Side-chain replacements in a nanobody against an eL8-family protein

The target is a Bacillales protein with a ribosomal protein eL8/eL30/eS12/Gadd45 domain. Its site spans a lysine-rich helix, an adjacent strand, nearby loops and the end of the chain.

Target sequence: MKNDQWMSLLGLAARARKMISGEELVVKEIRNGKAKLVILAQDASHNTEKKITDKCKFYKVPLFKVEDRYLLGQAIGKDARVTVAVLDEGFAKKLQTLLD

Starting nanobody (VHH) sequence: AVQLQASGGGFVQPGGSLRLSCAASGFTSDSYLIGWFRQAPGKEREFVSAIYRSDGTTYYADSVKGRFTISRDNSKNTVYLQMNSLRAEDTATYYCAASFNVLIDRFKDNRFRYWGQGTQVTVSS

Folding the sequences together gives this model.
């Protein structure tokens, strides 16, 4: 299924060290132009959702939302993660296709 | 649940004007894209205009640029489409639509998760 495919690809990006996680780090990479795609859990707090989504809009970084933080954490081998940034254009383009 | 309610359609002569409204509810924040698509009989649904609710950034299809203006009233959770200099080819059912994703430059209908009921706009002599 498509959900399993994006999770596997994000896991590969994590192992290749082509992504980062955490609100402050994601905002930093959005601002400096290194974030090529941002993924955000739909169960993020209102403040986190607004900050990340508005930054992505302002800096023209694609953002896609996924069901919850546990699904996103599972994709990268962690317990829970609210948001991640993909730093590699190749991974980002493929992930966008799978997240559509 | 997210709900979008479109209104304001009608009959108008070429060169006339109409204003469409879309009342939005069920959103937990203003960090979303909301706008309009239209579909004429026998044609595919096409993007018309959108606005990012949080900062007011606007987007227009080339075919309506300069004639249509999208705006927001966040206090009423409503988005408006002012349609001026209407032409026969603007005749269509107009749909309000919204997306939580950040879409950079491709406003295809499959990228919008939420849809309202259509409102008919007919431009005819």
């Amino acid at each position: 299924m498509k959900n399993d495919q994006w999770m596997s690809l994000l896991g590969l990006a994590a192992r290749a060290r082509k992504m980062i996680s955490g609100e402050e780090l994601v905002v930093k990479e959005i601002r400096n132009g290194k974030a090529k795609l941002v993924i955000l859990a739909q169960d993020a707090s209102h403040n986190t959702e607004k900050k990340i989504t508005d930054k992505c809009k302002f800096y023209k970084v694609p953002l896609f939302k996924v069901e919850d933080r546990y699904l996103l954490g599972q994709a990268i081998g962690k317990d829970a993660r609210v948001t991640v940034a993909v730093l590699d254009e190749g991974f980002a383009k493929k992930l966008q296709t799978l997240l559509d | 649940a997210v709900q979008l309610q479109a209104s304001g359609g009608g009959f108008v002569q070429p060169g006339g004007s109409l204003r469409l409204s879309c009342a939005a509810s069920g959103f937990t924040s203003d960090s979303y894209l909301i706008g309009w698509f239209r579909q004429a009989p026998g044609k595919e649904r096409e993007f018309v205009s959108a606005i990012y609710r949080s900062d007011g950034t606007t987007y227009y299809a080339d075919s309506v640029k300069g004639r249509f203006t999208i705006s927001r009233d966040n206090s009423k959770n409503t988005v408006y489409l002012q349609m001026n200099s209407l032409r026969a080819e603007d005749t269509a059912t107009y749909y309000c639509a919204a997306s939580f994703n950040v879409l950079i430059d491709r406003f295809k209908d499959n990228r919008f998760r939420y849809w309202g009921q259509g409102t008919q706009v007919t431009v005819s002599s």

The structures, and every verdict on whether a replacement strengthens, weakens or preserves binding, are computed rather than measured. Numbering runs sequentially along each chain, without an antibody scheme.

In the starting model, the binder's CDR1 and CDR2 loops face the target helix from H46 to K57, while CDR3 lies along target K60 to K65 and reaches target D100. Each variant is made from, and compared with, the best design so far, called the parent sequence.

1. Is the prediction a gain, a loss or no change from D to E at position 105? A loss. Binder D105, in CDR3, has no lasting contact with the target, and glutamate keeps its charge while adding a methylene group. Yet the variant cannot be placed reliably on the target, a result the contacts do not explain.

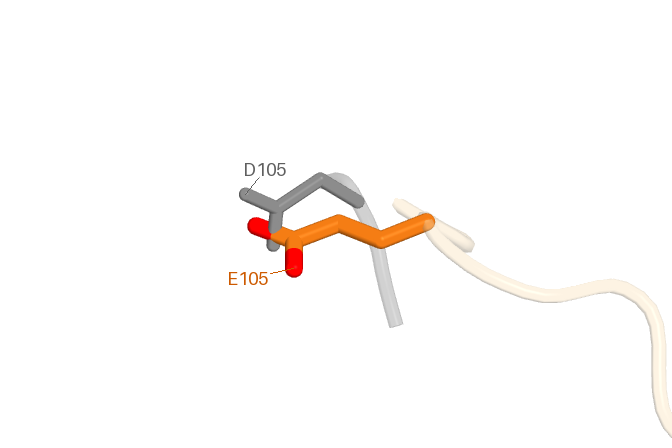
D to E at position 105, with the old side chain gray and the new one orange; target residues, blue in the close-ups, are too distant to appear here. Only one of the repeated predictions is pictured each time, with dashes for its possible hydrogen bonds; the description keeps to bonds found in a majority of the models.

2. Is S to D at position 54 harmful or helpful to predicted binding? Neither, apparently. The CDR2 serine only grazes target K50 and D54. Aspartate forms a salt bridge with target K57 but sits near the like charge of target D54, and CDR1 loses polar links to target H46, K50 and D54. These effects may cancel, and the serine stays.

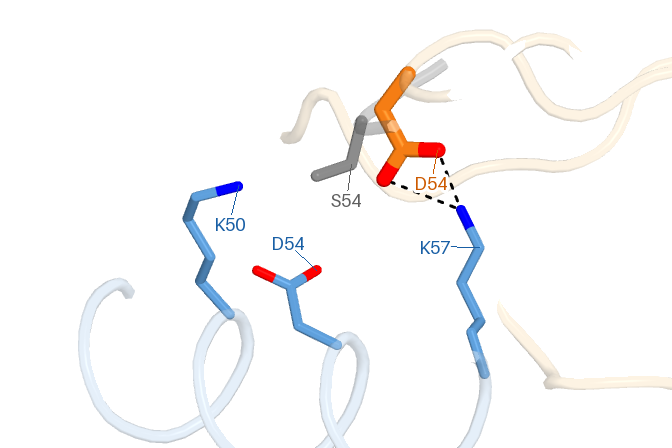
S to D at position 54, with target K50, D54 and K57.

3. May I ask whether Y to L at position 52 is bad news for binding? Yes, the prediction is very bad news. Binder Y52, in CDR2, hydrogen-bonds to target D54 and rests against target K57. With leucine, no dependable binding arrangement emerges, possibly because it offers neither the hydroxyl nor the flat ring.

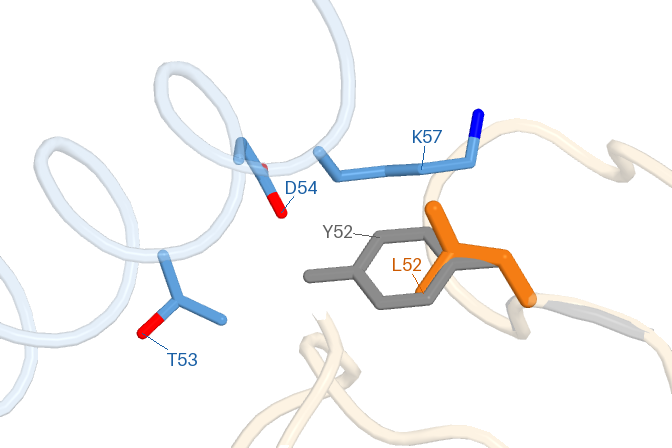
Y to L at position 52, laid onto the parent's pose, with target T53, D54 and K57.

4. Gain, loss or no change from S to T at position 54? A large predicted loss. Serine lies at the fringe of target K50 and D54, whereas the threonine variant has no trustworthy placement. Threonine keeps the hydroxyl, so its extra methyl branch may crowd this spot or disturb the loop.

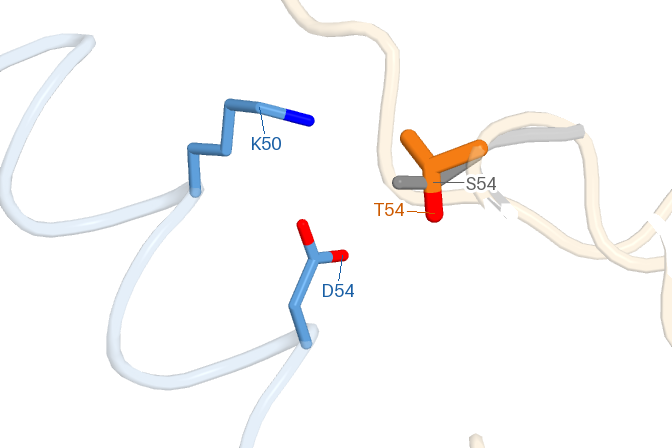
S to T at position 54, laid onto the parent's pose, with target K50 and D54.

5. Is F to E at position 100 harmful or helpful in the model? Helpful, apparently. Both side chains lie against target K65 from CDR3, and an acid plausibly suits that positive neighbour better, although no salt bridge appears. Binder S54 also gains a hydrogen bond to target K57, while CDR1 loses polar links to target H46, K50 and D54. Binder E100 is carried forward.

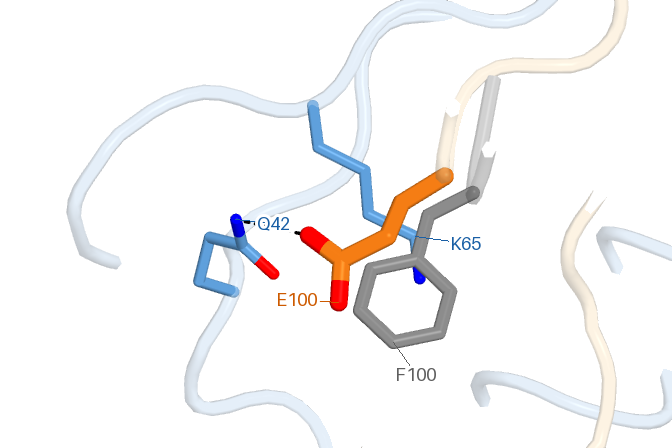
F to E at position 100, with target Q42 and K65.

6. Would T to N at position 28 be bad news for binding? No, it is predicted to be neither good nor bad. The CDR1 threonine only brushes target H46. Asparagine settles against target H46 and E49 and hydrogen-bonds to E49 and the backbone of target A44. Perhaps these bonds merely replace ones made with water. The parent sequence keeps T28.

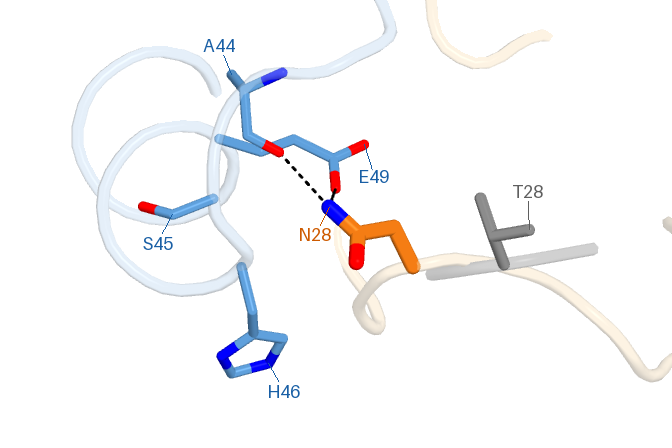
T to N at position 28, with target A44, S45, H46 and E49.

7. Gain, loss or no change from R to K at position 113? Essentially no change is predicted. Neither side chain holds a persistent contact with the target from this CDR3 position, and both are positive, which may make them interchangeable. The arginine remains.

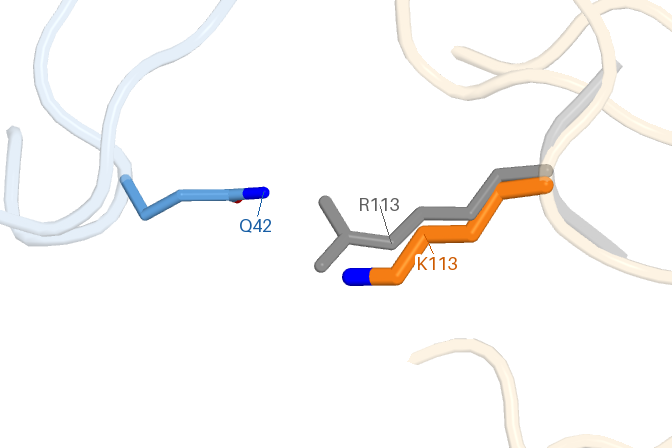
R to K at position 113, with target Q42.

8. Is N to H at position 110 harmful or helpful to modelled binding? Neither, apparently. The CDR3 asparagine hardly reaches target D100, while histidine leans on it and forms a hydrogen bond. That residue ends the target chain and may be too mobile for the contact to add much. The replacement is not kept.

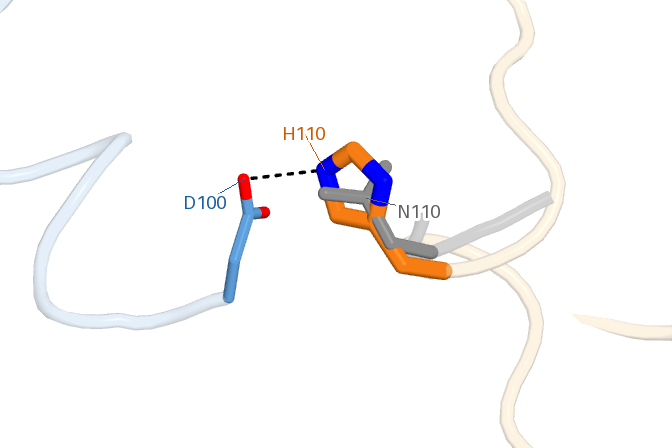
N to H at position 110, with target D100.

9. Might D to S at position 55 be bad news for the binder? Yes, predicted binding is far worse. Binder D55, in CDR2, forms a salt bridge with target K57. Serine is shorter and uncharged, and the variant finds no reliable position on the target, which suggests that this charge pair helps anchor the loop.

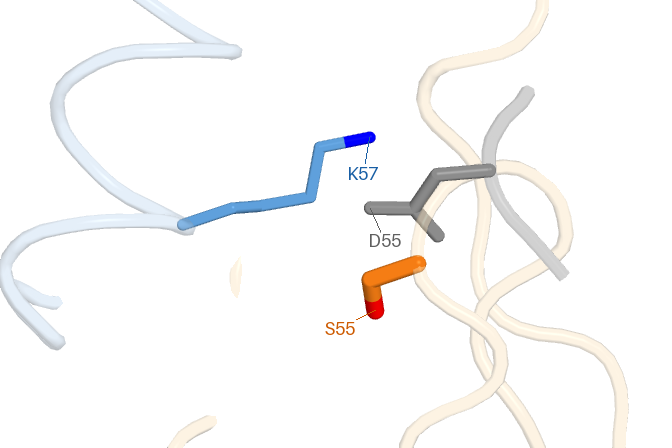
D to S at position 55, with target K57.

10. Gain, loss or no change from Y to L at position 52, now that the binder carries E100? Again a large predicted loss. In this parent sequence the tyrosine rests on target K57 without its hydrogen bond to target D54, yet leucine still leaves the complex uncertain. The ring itself therefore seems to matter.

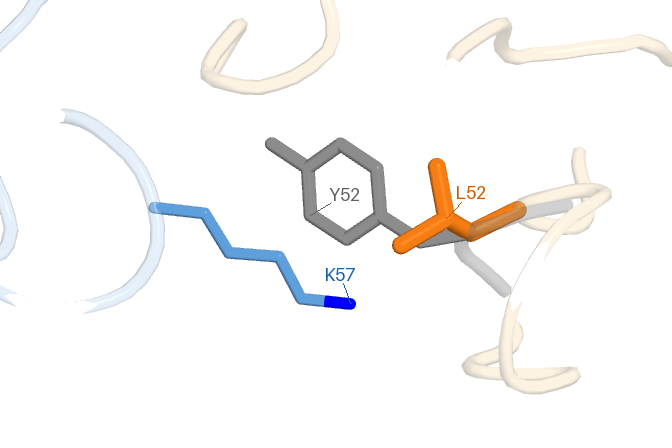
Y to L at position 52, with target K57.

11. Is R to H at position 111 harmful or helpful to predicted binding? Helpful, apparently. The CDR3 arginine forms a salt bridge with target D100. Histidine instead nestles against target F64 and D100 and hydrogen-bonds to the backbone of target L99, while binder N101 gains a bond to the backbone of target D100. The compact ring may fit more closely in this setting. H111 joins the parent sequence.

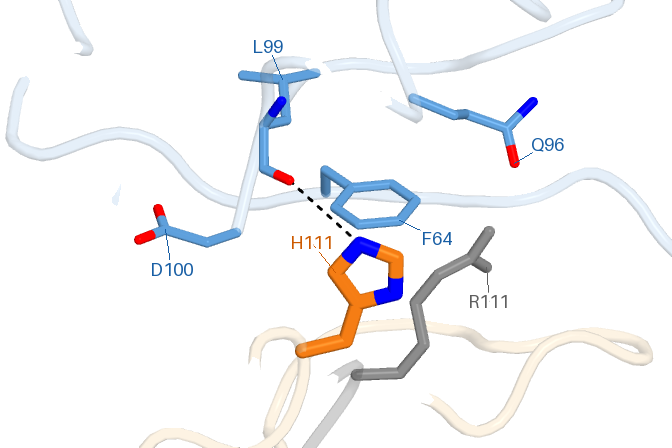
R to H at position 111, with target F64, Q96, L99 and D100.

12. May I ask whether R to E at position 113 is bad news? Yes, very bad news for computed binding. The arginine only skims target Q42, but with glutamate the binder's placement becomes unreliable. Since lysine is tolerated here, charge reversal is a likely cause, although no direct contact accounts for it.

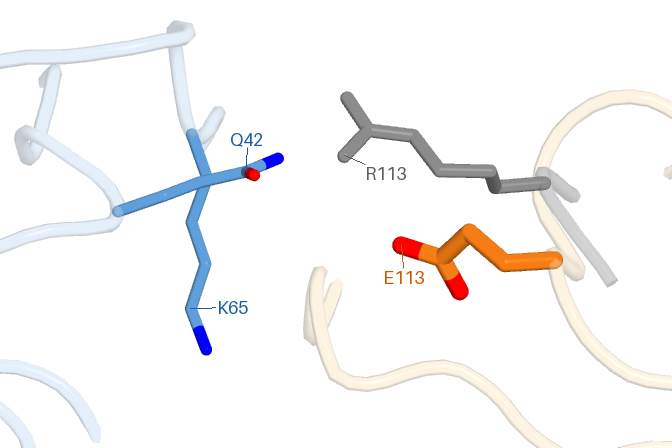
R to E at position 113, with target Q42 and K65.

13. Gain, loss or no change from L to Y at position 33? A predicted gain. The CDR1 leucine has no regular target partner, whereas tyrosine reaches target K57, probably giving the lysine's long chain another broad surface to lie on. Binder T28 now meets target E49, and binder S31 regains its hydrogen bond to target D54. In exchange, binder D30 nears that same acid, and binder S54, N101 and L103 lose contacts. Y33 is carried forward.

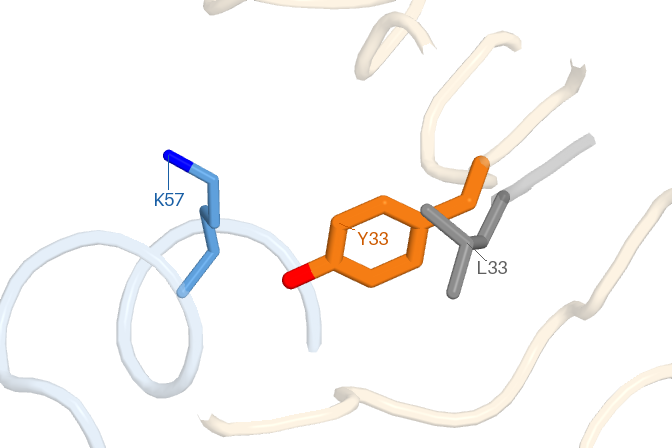
L to Y at position 33, with target K57.

14. Is I to F at position 104 harmful or helpful in the model? Very harmful, apparently. The CDR3 isoleucine sits against target K60, V61 and P62. Phenylalanine keeps these neighbours and adds target K57, but binder T28 and S31 lose contacts with the helix, and binder E100 approaches the like charge of target E49. Despite new packing elsewhere on target F64, the bulky ring seems to shift the binder unfavourably.

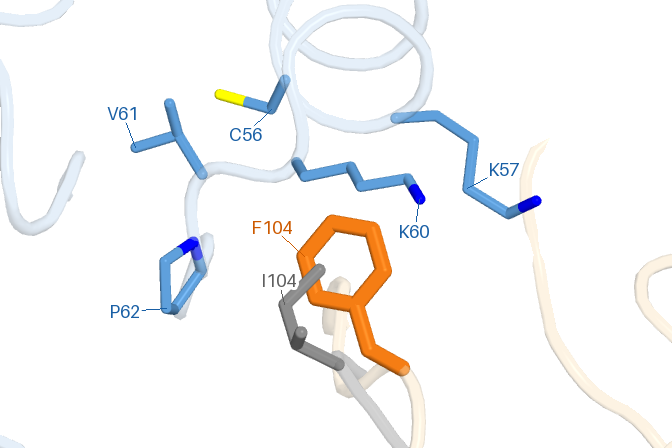
I to F at position 104, with target C56, K57, K60, V61 and P62.

15. Would V to L at position 102 be bad news for binding? Yes, a large drop is predicted. The CDR3 valine fits against target C56, K57 and L63, and its backbone hydrogen-bonds to that of L63. Leucine preserves all this and also reaches target T53; binder L103 meets target F64, while binder T28 leaves target E49. The contacts do not readily explain the drop, though the space may be too tight for leucine.

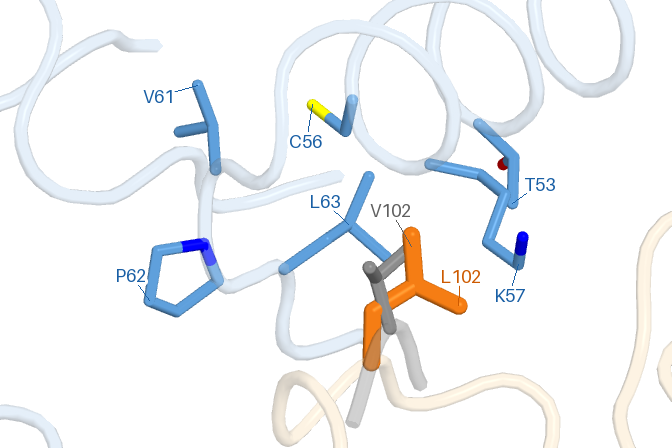
V to L at position 102, with target T53, C56, K57, V61, P62 and L63.

16. Gain, loss or no change from H back to R at position 111? No real change in the prediction. In the current parent sequence, histidine makes only glancing contact with target D100. Arginine restores the salt bridge there, while binder E100 loses a hydrogen bond to target Q42. Histidine stays, but its earlier advantage appears to depend on the surrounding sequence.

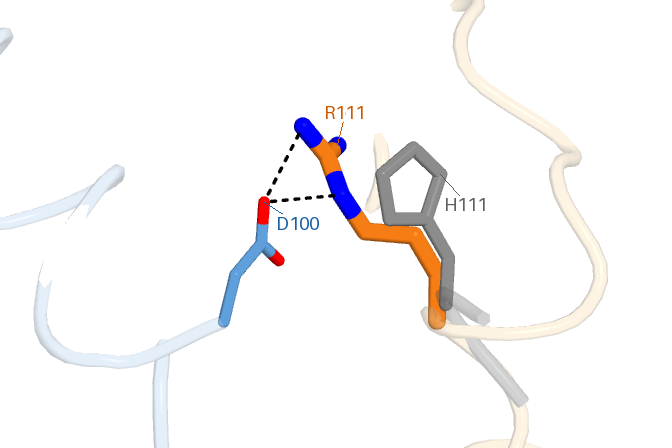
H to R at position 111, with target D100.

17. Is E to Q at position 100 harmful or helpful to computed binding? Neither, apparently. Glutamine still lies against target K65, though the hydrogen bond to target Q42 disappears, as does the contact of binder T28 with target E49. This suggests that glutamate's advantage over phenylalanine owes more to polarity or shape than to charge. The glutamate is retained.

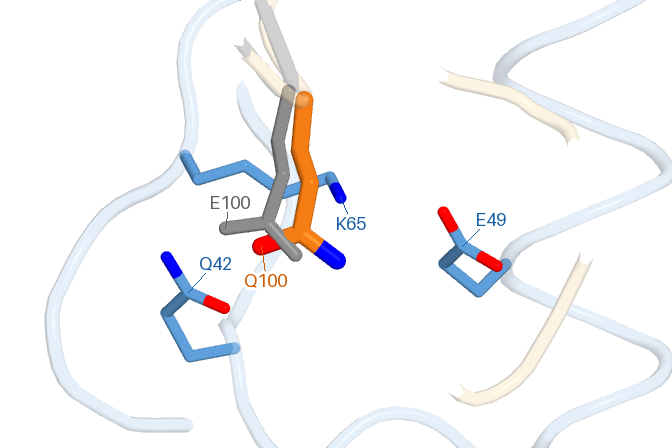
E to Q at position 100, with target Q42, E49 and K65.

18. Might S to H at position 54 be bad news for the binder? Yes, predicted binding falls sharply. In this parent sequence, serine hydrogen-bonds to target K50 and D54. Histidine keeps only the bond to K50, and binder T28 and E100 lose their contacts with target E49 and Q42, respectively. As with threonine, added bulk may be the trouble, a cost that aspartate perhaps offsets with its salt bridge.

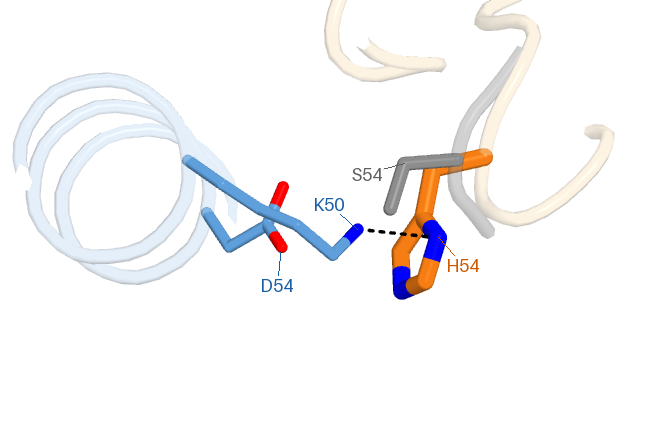
S to H at position 54, with target K50 and D54.

The best design combines L to Y at position 33, F to E at position 100 and R to H at position 111. It is predicted to bind far better than the starting sequence, with a confidently modelled interface.

Its sequence: AVQLQASGGGFVQPGGSLRLSCAASGFTSDSYYIGWFRQAPGKEREFVSAIYRSDGTTYYADSVKGRFTISRDNSKNTVYLQMNSLRAEDTATYYCAASENVLIDRFKDNHFRYWGQGTQVTVSS

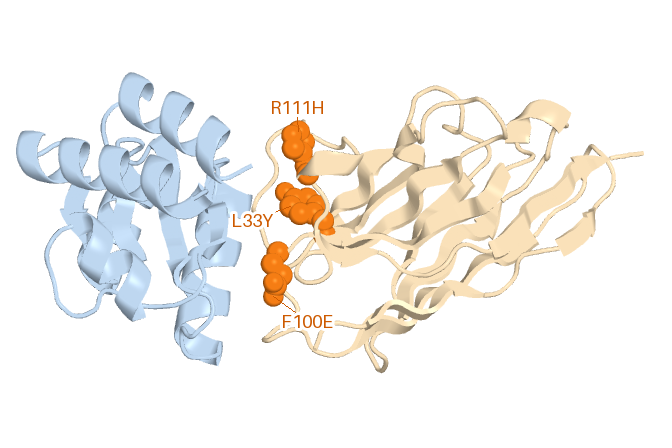
The whole final complex, with the target pale blue, the binder pale orange and the side chains that differ from the start as orange spheres.

What does this target want from a binder? On the helix, the predictions favor surrounding target K57 with aromatic rings at binder positions 33 and 52 and an acid at 55. They favor a small serine at binder position 54, beside target K50 and D54; aspartate is tolerated there, but threonine and histidine are not. Binder residues 28 to 31 add contacts along the same helix.

Along the target strand and its preceding loop, binder N101 and V102 bond to the target backbone, and the predictions favor the compact, branched side chains of V102 and I104. Binder position 100 does well with a polar glutamate or glutamine against target K65, and position 111 accepts histidine or arginine in the final setting.

The models advise against enlarging binder residues 102 or 104, removing the ring at 52 or the charge at 55, and placing glutamate at 105 or 113, even though those positions have little contact with the target. Extra hydrogen bonds from positions 28 and 110 bring no predicted benefit, so a good fit appears to matter more than added contacts.